# Fitting a helical minibinder to Sea14

How do you cover a greasy patch of protein surface while still satisfying the charges in and around it? That is the problem posed by this site on Sea14, a modular protein from Gammaproteobacteria, where aromatic and aliphatic side chains lie among lysines and a glutamate. Every structure and binding outcome here comes from computation, and none has been measured.

Our target: MMKIVMTAMVIHDDGFTTQETLLTLQKTAEQDELLGLSLNESKRLLNHAQLSIIQSQTQAYMQTHRECTHCHQRRQIKDHQTRHYHTLFGVIPIKGLRLYRCNCERNNTKSVSLLSEWLPENIHPELKYIEAKWASLMSYNLTVDRLKDILPINQ

Our starting minibinder, 74 residues long: GEREERRLALEQEKWDLLFQGFMAEQALIAKRAMRRESGSEGRRARLDRQIDAILEEIERLLPAFGEVRAQLAQ

Co-folded model of the target and the binder:
Amino acid sequence: MMKIVMTAMVIHDDGFTTQETLLTLQKTAEQDELLGLSLNESKRLLNHAQLSIIQSQTQAYMQTHRECTHCHQRRQIKDHQTRHYHTLFGVIPIKGLRLYRCNCERNNTKSVSLLSEWLPENIHPELKYIEAKWASLMSYNLTVDRLKDILPINQ
Amino acid sequence: GEREERRLALEQEKWDLLFQGFMAEQALIAKRAMRRESGSEGRRARLDRQIDAILEEIERLLPAFGEVRAQLAQ
Repeated sequence: MMKIVMTAMVIHDDGFTTQETLLTLQKTAEQDELLGLSLNESKRLLNHAQLSIIQSQTQAYMQTHRECTHCHQRRQIKDHQTRHYHTLFGVIPIKGLRLYRCNCERNNTKSVSLLSEWLPENIHPELKYIEAKWASLMSYNLTVDRLKDILPINQ
Repeated sequence: GEREERRLALEQEKWDLLFQGFMAEQALIAKRAMRRESGSEGRRARLDRQIDAILEEIERLLPAFGEVRAQLAQ
């Protein structure tokens, strides 16, 4: 039995490096062993990779958007928020900052959500596309339902 | 509450079905490309059977996906 460990290495802009295990598999070379990744193993791998990637991108965005765009002062943190971002490879919890607005800003609100500024929706555009495509393929089900409305099938 | 837990379970099931559909479509694309490049009638016949199996899986996934979407709309 062999053990296969898959890891992600995040190399940050300053050269700081973090590492995390995405998936650990136990495989054999026996003929009845499925060769390669199963569908379930692929889902777990992509889910963990998506988590690592999105949370790394979120952290970087929060670190680079602390300053006011007008006066360049570091804005004060009001609190943190969690949103659930839907992707084809899983629903990913992300944490973002709410910041107090600088006095020089023209906006009437006292605070801003960095997640709301960055992400207009909680759904990845590719997931939206795939869901819409699959919904369009369901027209056969609607056709069957329409025939039931037109014909007295169940008397 | 219980309603929120049910919605989260349905969202998870929807994700599972969309993932399976996506993977089936990628397999279909790959098999069709291999079939186009095959010079052997025997290999094309094997690929045709594999393509048919993938299409049958997609046909099974569609009603399941429709049911989950209907429940989420409630």

From the binder's first helix, Trp15, Phe19 and Phe22 meet the target's loop around Leu88 and Phe89. From its second, Ile58, Leu62 and Phe65 gather around target Trp134. Binder Lys14 and Arg69 both pair with target Glu131. Each variant is built on the best design so far, which we call the incumbent.

## 1. G21Q+F22Q+R69Y

Versus the incumbent, G21Q+F22Q+R69Y is predicted to bind far worse. The variant cannot be placed reliably, so we have only the old contacts: binder Gly21 grazes target Trp134, Phe22 lies against target Leu88 and Ile130, and Arg69 pairs with target Glu131. Losing a nonpolar ring and a charge could both hurt, but we cannot divide the blame.

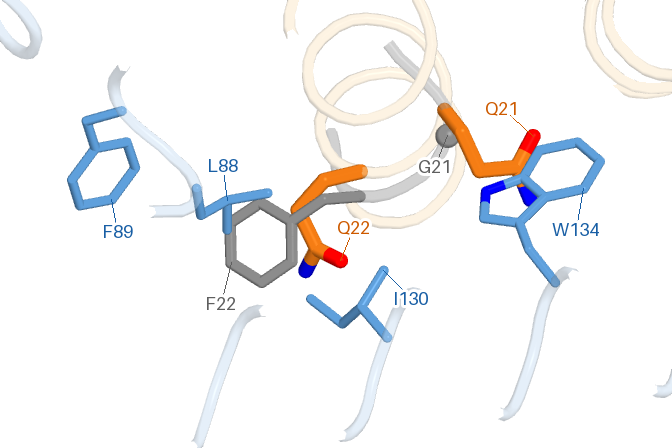
F22Q and G21Q, with old side chains in gray, new ones in orange, and target Leu88, Phe89, Ile130 and Trp134 in blue. The close-ups each come from a single predicted structure, whose polar contacts are dashed; a bond that most other predictions lack is treated as absent in the text.

## 2. F65H

Our next entry, F65H, is a predicted regression from the incumbent. On the second helix, Phe65 spans target Glu131, Trp134, Ala135 and Met138, whereas histidine keeps only Met138. Binder Leu62 gains target Met138, but Lys14 stops packing against target Glu131. The smaller, more polar ring probably fills this mostly nonpolar space less well.

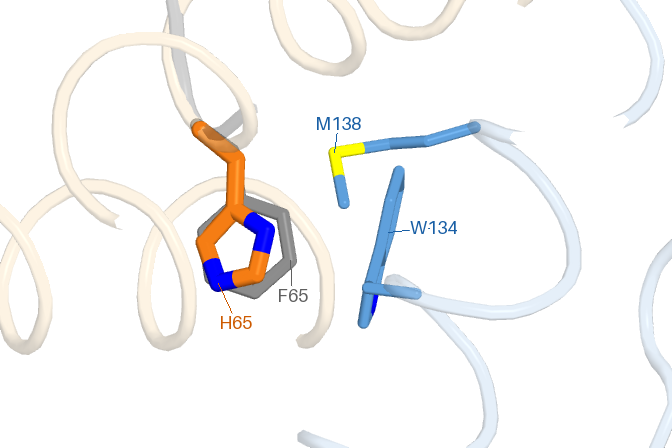
F65H beside target Trp134 and Met138, with the old binder laid onto the new pose.

## 3. G66W

Swap in G66W and the binder is expected to bind much like the incumbent, which stays. Where glycine only brushes target Met138, tryptophan reaches Leu137, Met138 and Leu142. However, its binder neighbor Phe65 loses contact with that methionine, so the gain and loss may cancel.

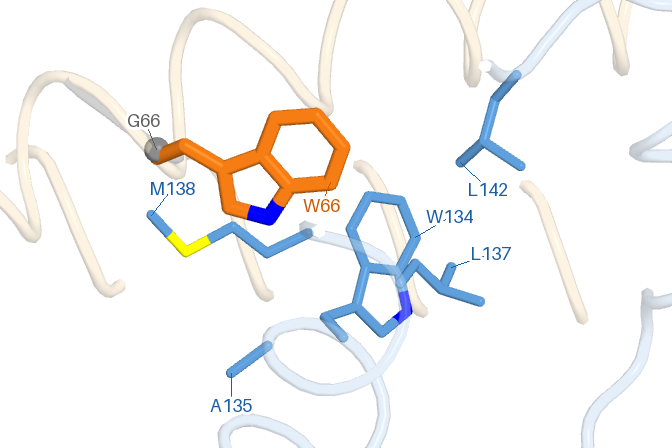
G66W near target Leu137, Met138 and Leu142, with the old binder laid onto the new pose.

## 4. F22Y

When F22Y is applied, predicted binding stays about the same, and we keep phenylalanine. Either ring rests on target Leu88 and Ile130, although with tyrosine, binder Phe19 loses target Leu39. This first-helix position seems to accommodate a hydroxyl without profiting from it.

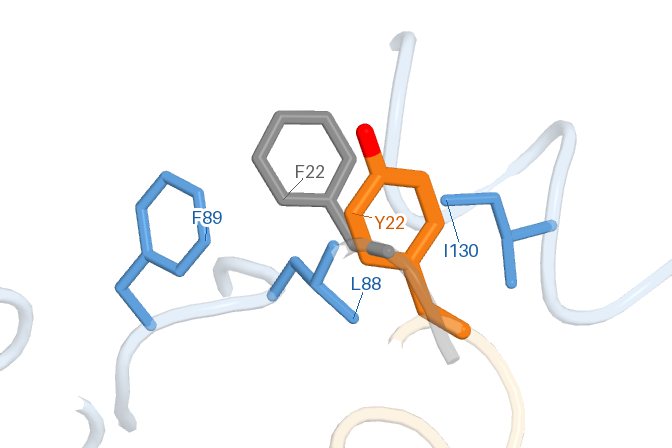
F22Y with target Leu88, Phe89 and Ile130.

## 5. L61I+L62V+R69A

Compared with the incumbent, L61I+L62V+R69A binds worse in the prediction, and no dependable pose emerges. Beforehand, binder Leu61 skims target Trp134, Leu62 contacts target Trp134 and Leu137, and Arg69 pairs with target Glu131. Alanine cannot make that salt bridge, and beta-branched residues suit a helix less well than leucine. Either effect could contribute.

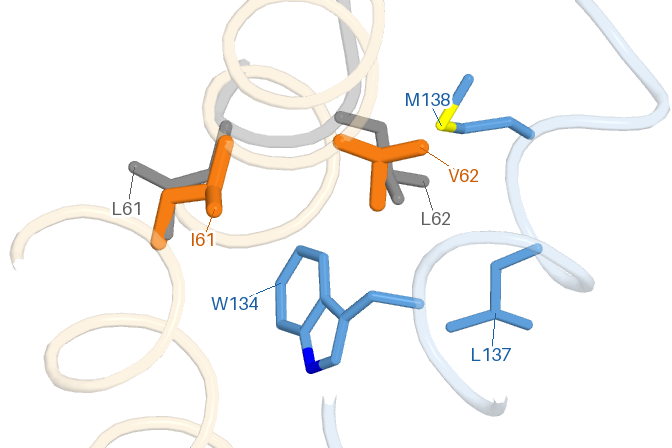
L62V and L61I near target Trp134, Leu137 and Met138, with the variant laid onto the earlier pose.

## 6. I58P+F65W+R69E

With I58P+F65W+R69E we get a large computed regression. Its placement is uncertain, but chemistry offers suspects along the second helix. Proline may disrupt the backbone where Ile58 meets target Trp134, tryptophan may crowd the space Phe65 fills, and glutamate at 69 could repel target Glu131, the arginine's partner.

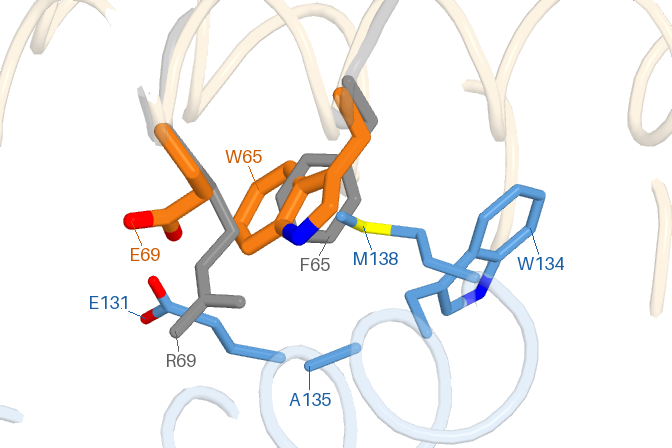
F65W and R69E near target Glu131, Trp134 and Met138, with the variant laid onto the earlier pose.

## 7. F19A

Swap in F19A and we end up with a weaker predicted binder. Phe19 reaches from the first helix to target Leu39, Lys43, Leu46 and Phe89, while alanine meets only target Leu88. Binder Leu18 picks up target Ile130, but that apparently cannot replace the surface a whole ring buries.

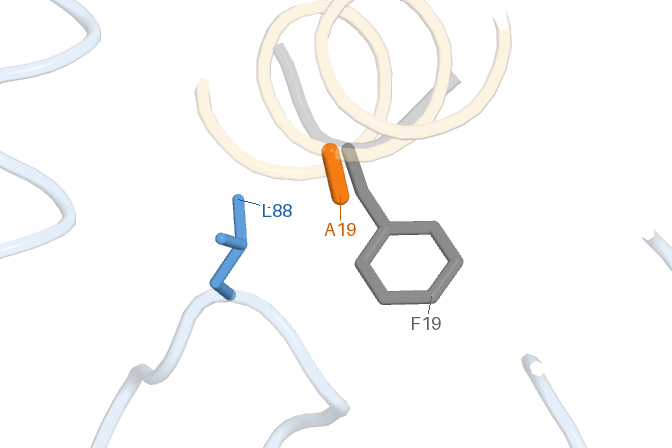
F19A beside target Leu88, with the old binder laid onto the new pose.

## 8. G21L

When G21L is applied, binding is predicted to strengthen, and this variant becomes the incumbent. Glycine hardly reaches target Trp134, but leucine settles against it. Binder Glu25 also gains that ring and Glu59 hydrogen-bonds to the backbone of target Val144, while Leu62 loses target Leu137. Leucine plausibly helps by covering the indole and by steadying the first helix.

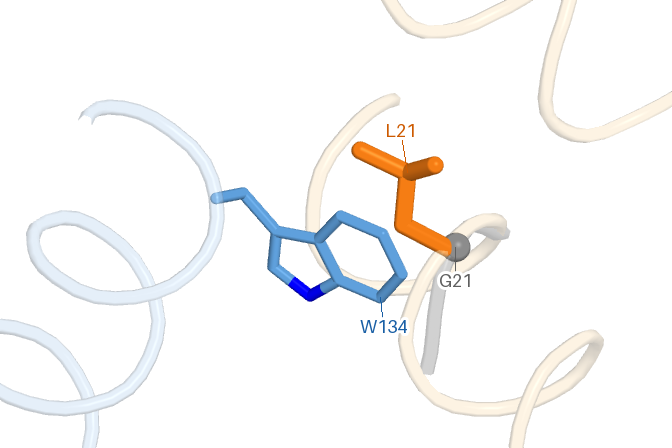
G21L beside target Trp134, with the old binder laid onto the new pose.

## 9. R32D+L55Q+I58L

Versus the new incumbent, R32D+L55Q+I58L is modelled to bind far worse. Binder Arg32 hydrogen-bonds to the target backbone at Lys148 and Leu151; aspartate instead rests against target Ile153. Binder Leu55 and Ile58 together cover target Trp134, Val144, Leu147, Lys148 and Leu151, whereas their replacements make only glancing contact. This whole end seems to loosen, though no single substitution is isolated.

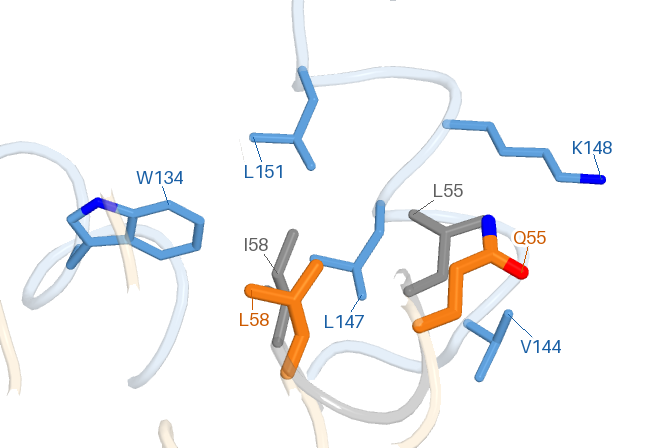
L55Q and I58L with target Trp134, Val144, Leu147, Lys148 and Leu151.

## 10. E25Q+L62W+F65Y

The entry E25Q+L62W+F65Y is a steep predicted regression, with no trustworthy pose. In the incumbent, Glu25 forms a salt bridge with target Lys133, while Leu62 and Phe65 lie against target Trp134. Neutralizing the charge, enlarging the side chains beside that ring, or both could explain the loss.

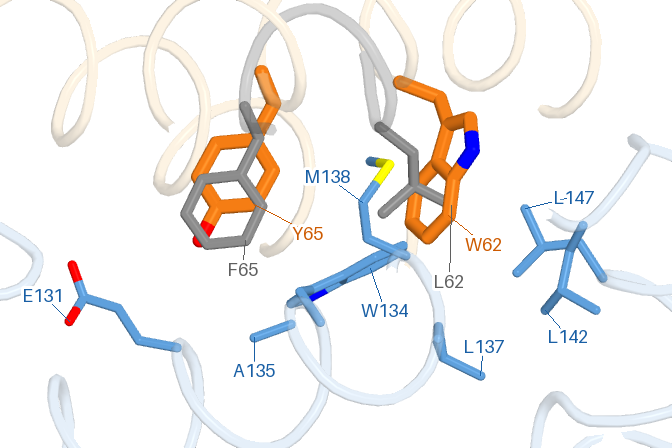
L62W and F65Y with target residues including Glu131, Trp134 and Met138.

## 11. K14L+L28H+L55R

Swap in K14L+L28H+L55R and expected binding ends up far weaker. Leucine at 14 forfeits the salt bridge to target Glu131. Histidine at 28 lets go of target Leu151, and arginine at 55 of target Val144, Leu147 and Lys148. Binder Glu25 and Ile29 also lose target Pro152. Together, the substitutions appear to mismatch polar and nonpolar partners.

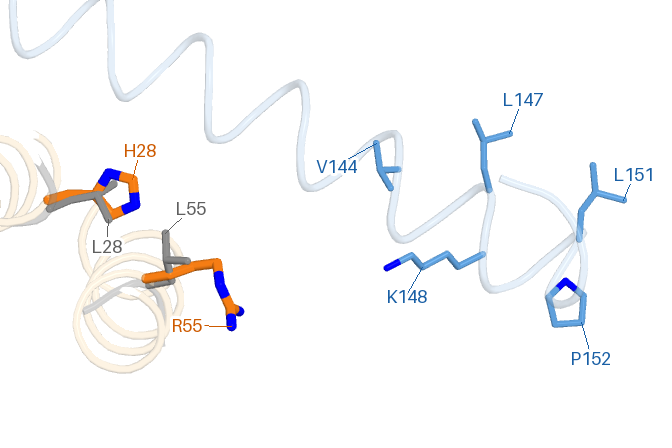
L55R and L28H with target Val144, Leu147, Lys148, Leu151 and Pro152.

## 12. E59A

When E59A is applied, computed binding is essentially unchanged, so the incumbent stays. On the second helix, Glu59 touches target Thr143 and Val144 and hydrogen-bonds to the latter's backbone. Alanine merely brushes target Val144 and Leu147. Perhaps the glutamate's contacts only just repay the cost of shedding its water.

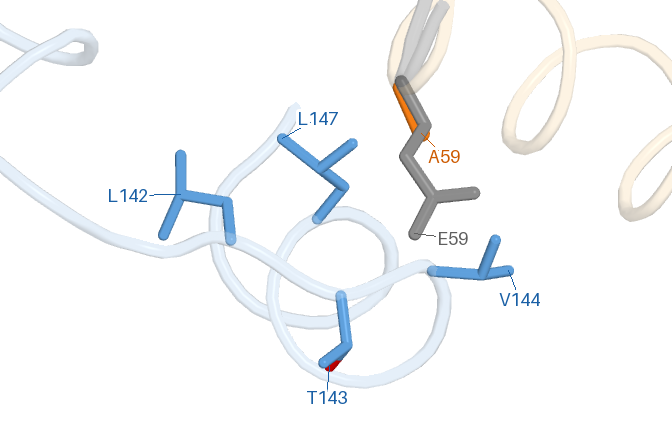
E59A with target Leu142, Thr143, Val144 and Leu147.

## 13. F22M+E25D+E59A

Against the incumbent, F22M+E25D+E59A is predicted to bind better, and all three substitutions carry forward. Binder Met22 keeps target Ile130 but gives up Leu88. The shorter Asp25 loses the salt bridge to target Lys133, yet adds packing with target Ile153 and hydrogen bonding with Asn154. Elsewhere, binder Trp15 gains target His86 and Ile123, and Leu28 gains target Pro152. Since E59A alone is neutral, the benefit probably involves the other substitutions, which we cannot separate.

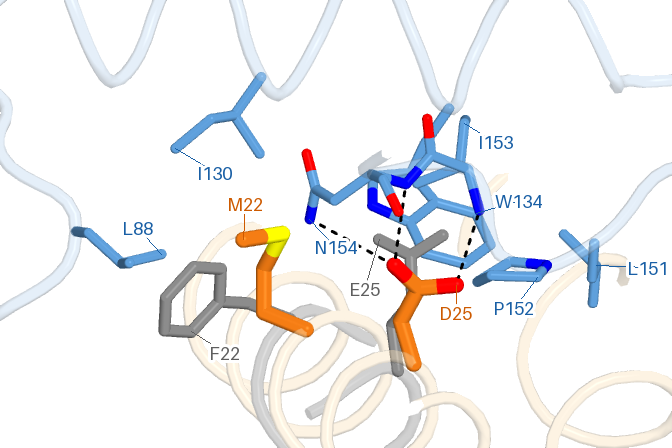
E25D and F22M with target residues including Leu88, Ile130, Trp134, Ile153 and Asn154.

## 14. I58V+G66A+R69Q

For I58V+G66A+R69Q, the prediction is a large regression. Nonpolar contacts survive: binder Val58 keeps target Trp134 and Leu151 and adds Leu147, while Ala66 closes on target Met138. But Gln69 loses the salt bridge to target Glu131, and binder Trp15 shifts from target His86 and Ile123 toward Lys43, Leu88 and Phe89. The missing charge is a plausible cause, although it is not tested alone.

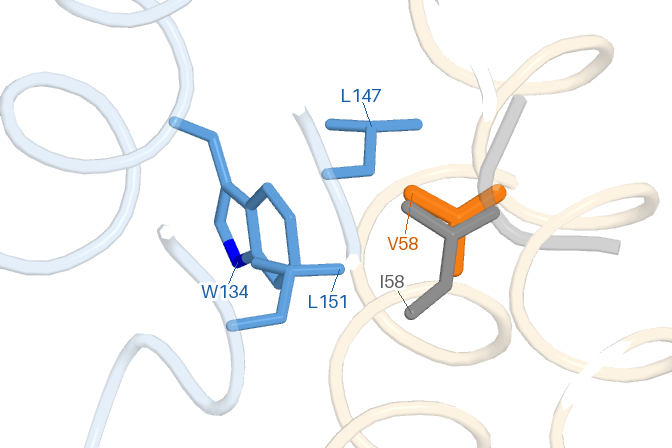
I58V with target Trp134, Leu147 and Leu151.

## 15. Q26N

Swap in Q26N and the modelled binding comes out weaker. Gln26, on the first helix, only grazes target Asn154, and the shorter asparagine has no lasting partner. Binder Trp15 again leaves target His86 and Ile123, now for Leu88, Phe89 and Gly90. The small local change does not readily explain the result.

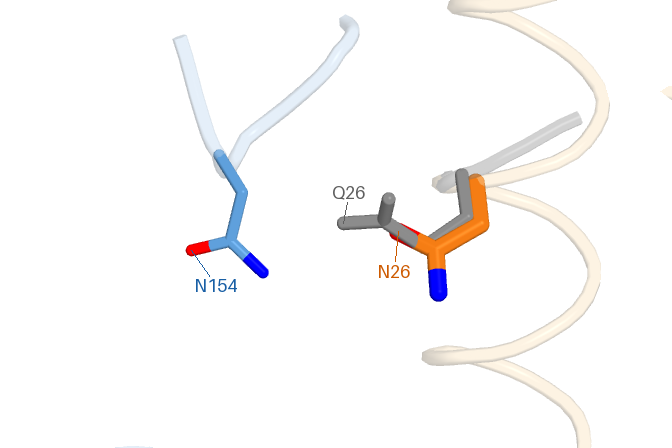
Q26N with target Asn154.

## 16. L8N

When L8N is applied, binding is expected to weaken. Early in the first helix, Leu8 leans on target His84, a contact that asparagine cannot maintain. Binder Trp15 gains target Gly90 but loses Ile123, Glu131 and its hydrogen bond to His86. A nonpolar side chain may help secure this edge of the interface.

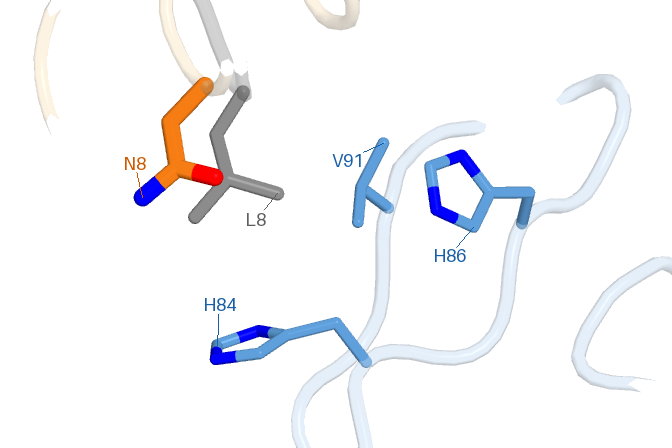
L8N with target His84, His86 and Val91.

## 17. L21F+I29L+L62V

Versus the incumbent, L21F+I29L+L62V is computed to bind far worse, and its position on the target is unresolved. Beforehand, binder Leu21 and Leu62 both meet target Trp134, and Ile29 meets target Pro152. All three replacements remain hydrophobic, which suggests that shape matters at one or more of these positions.

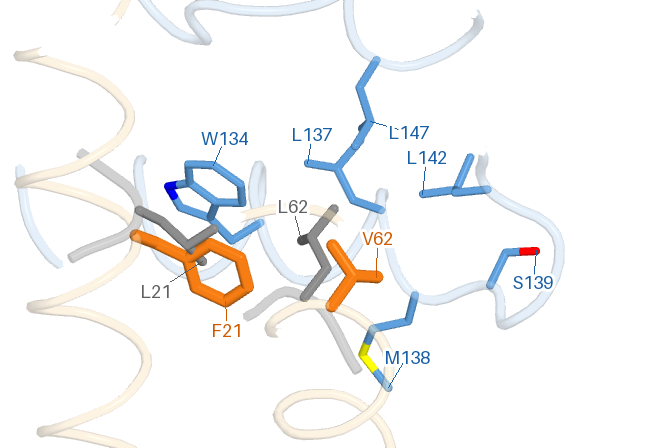
L62V and L21F near target Trp134, Leu137 and Met138, with the variant laid onto the earlier pose.

## 18. W15V+M22F+D25E

The entry W15V+M22F+D25E is a predicted improvement and becomes the incumbent. Binder Trp15 contacts target His86, Ile123, Leu127 and Glu131, whereas valine tucks against target Leu88, Gly90 and Val91. The restored Phe22 regains target Leu88, and Glu25 regains target Lys133 while giving up Asn154. Compact valine may suit the loop better than a tryptophan that shifts between variants, but it arrives together with two reversions.

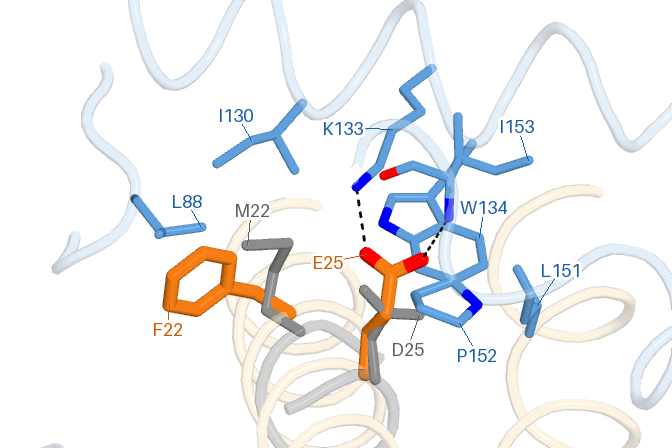
D25E and M22F with target residues including Leu88, Ile130, Lys133, Trp134 and Pro152.

## What Sea14 asks of a binder

The best design overall is variant 18, which differs from the start by W15V+G21L+E59A and is predicted to bind far better, with a confidently modelled interface.

Its sequence: GEREERRLALEQEKVDLLFQLFMAEQALIAKRAMRRESGSEGRRARLDRQIDAILEEIARLLPAFGEVRAQLAQ

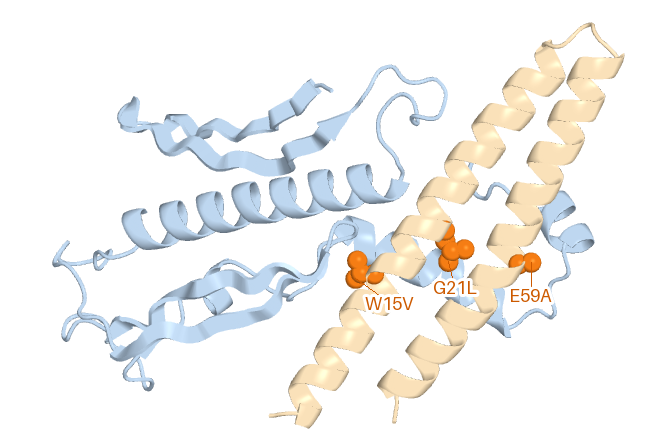
The final complex, with the target in pale blue, the binder in pale orange, and side chains that differ from the start as orange spheres.

The predictions favor a fitted nonpolar collar around target Trp134, made of binder Leu18, Leu21, Ile58, Leu62 and Phe65. Single substitutions support leucine over glycine at 21 and phenylalanine over histidine at 65. Around target Leu88 and Phe89, they favor a large ring at binder position 19 and accept phenylalanine or tyrosine at 22. Valine fits at 15 in the best design, while binder Leu8, Leu28, Ile29 and Leu55 cover the ends of the site.

On evidence from combined substitutions, the predictions also favor positive charges at binder positions 14 and 69, facing target Glu131, and Arg32 reaching the target backbone. Position 25 takes either acid, with glutamate reaching target Lys133, and 59 needs no more than alanine.

They argue against shrinking Phe19, making the nonpolar contacts polar, removing the partners of target Glu131, or reshaping several collar residues at once. Added bulk is favored where it fills a gap, as at 21, and brings no predicted gain at 66, where it appears to displace a neighbor's contact.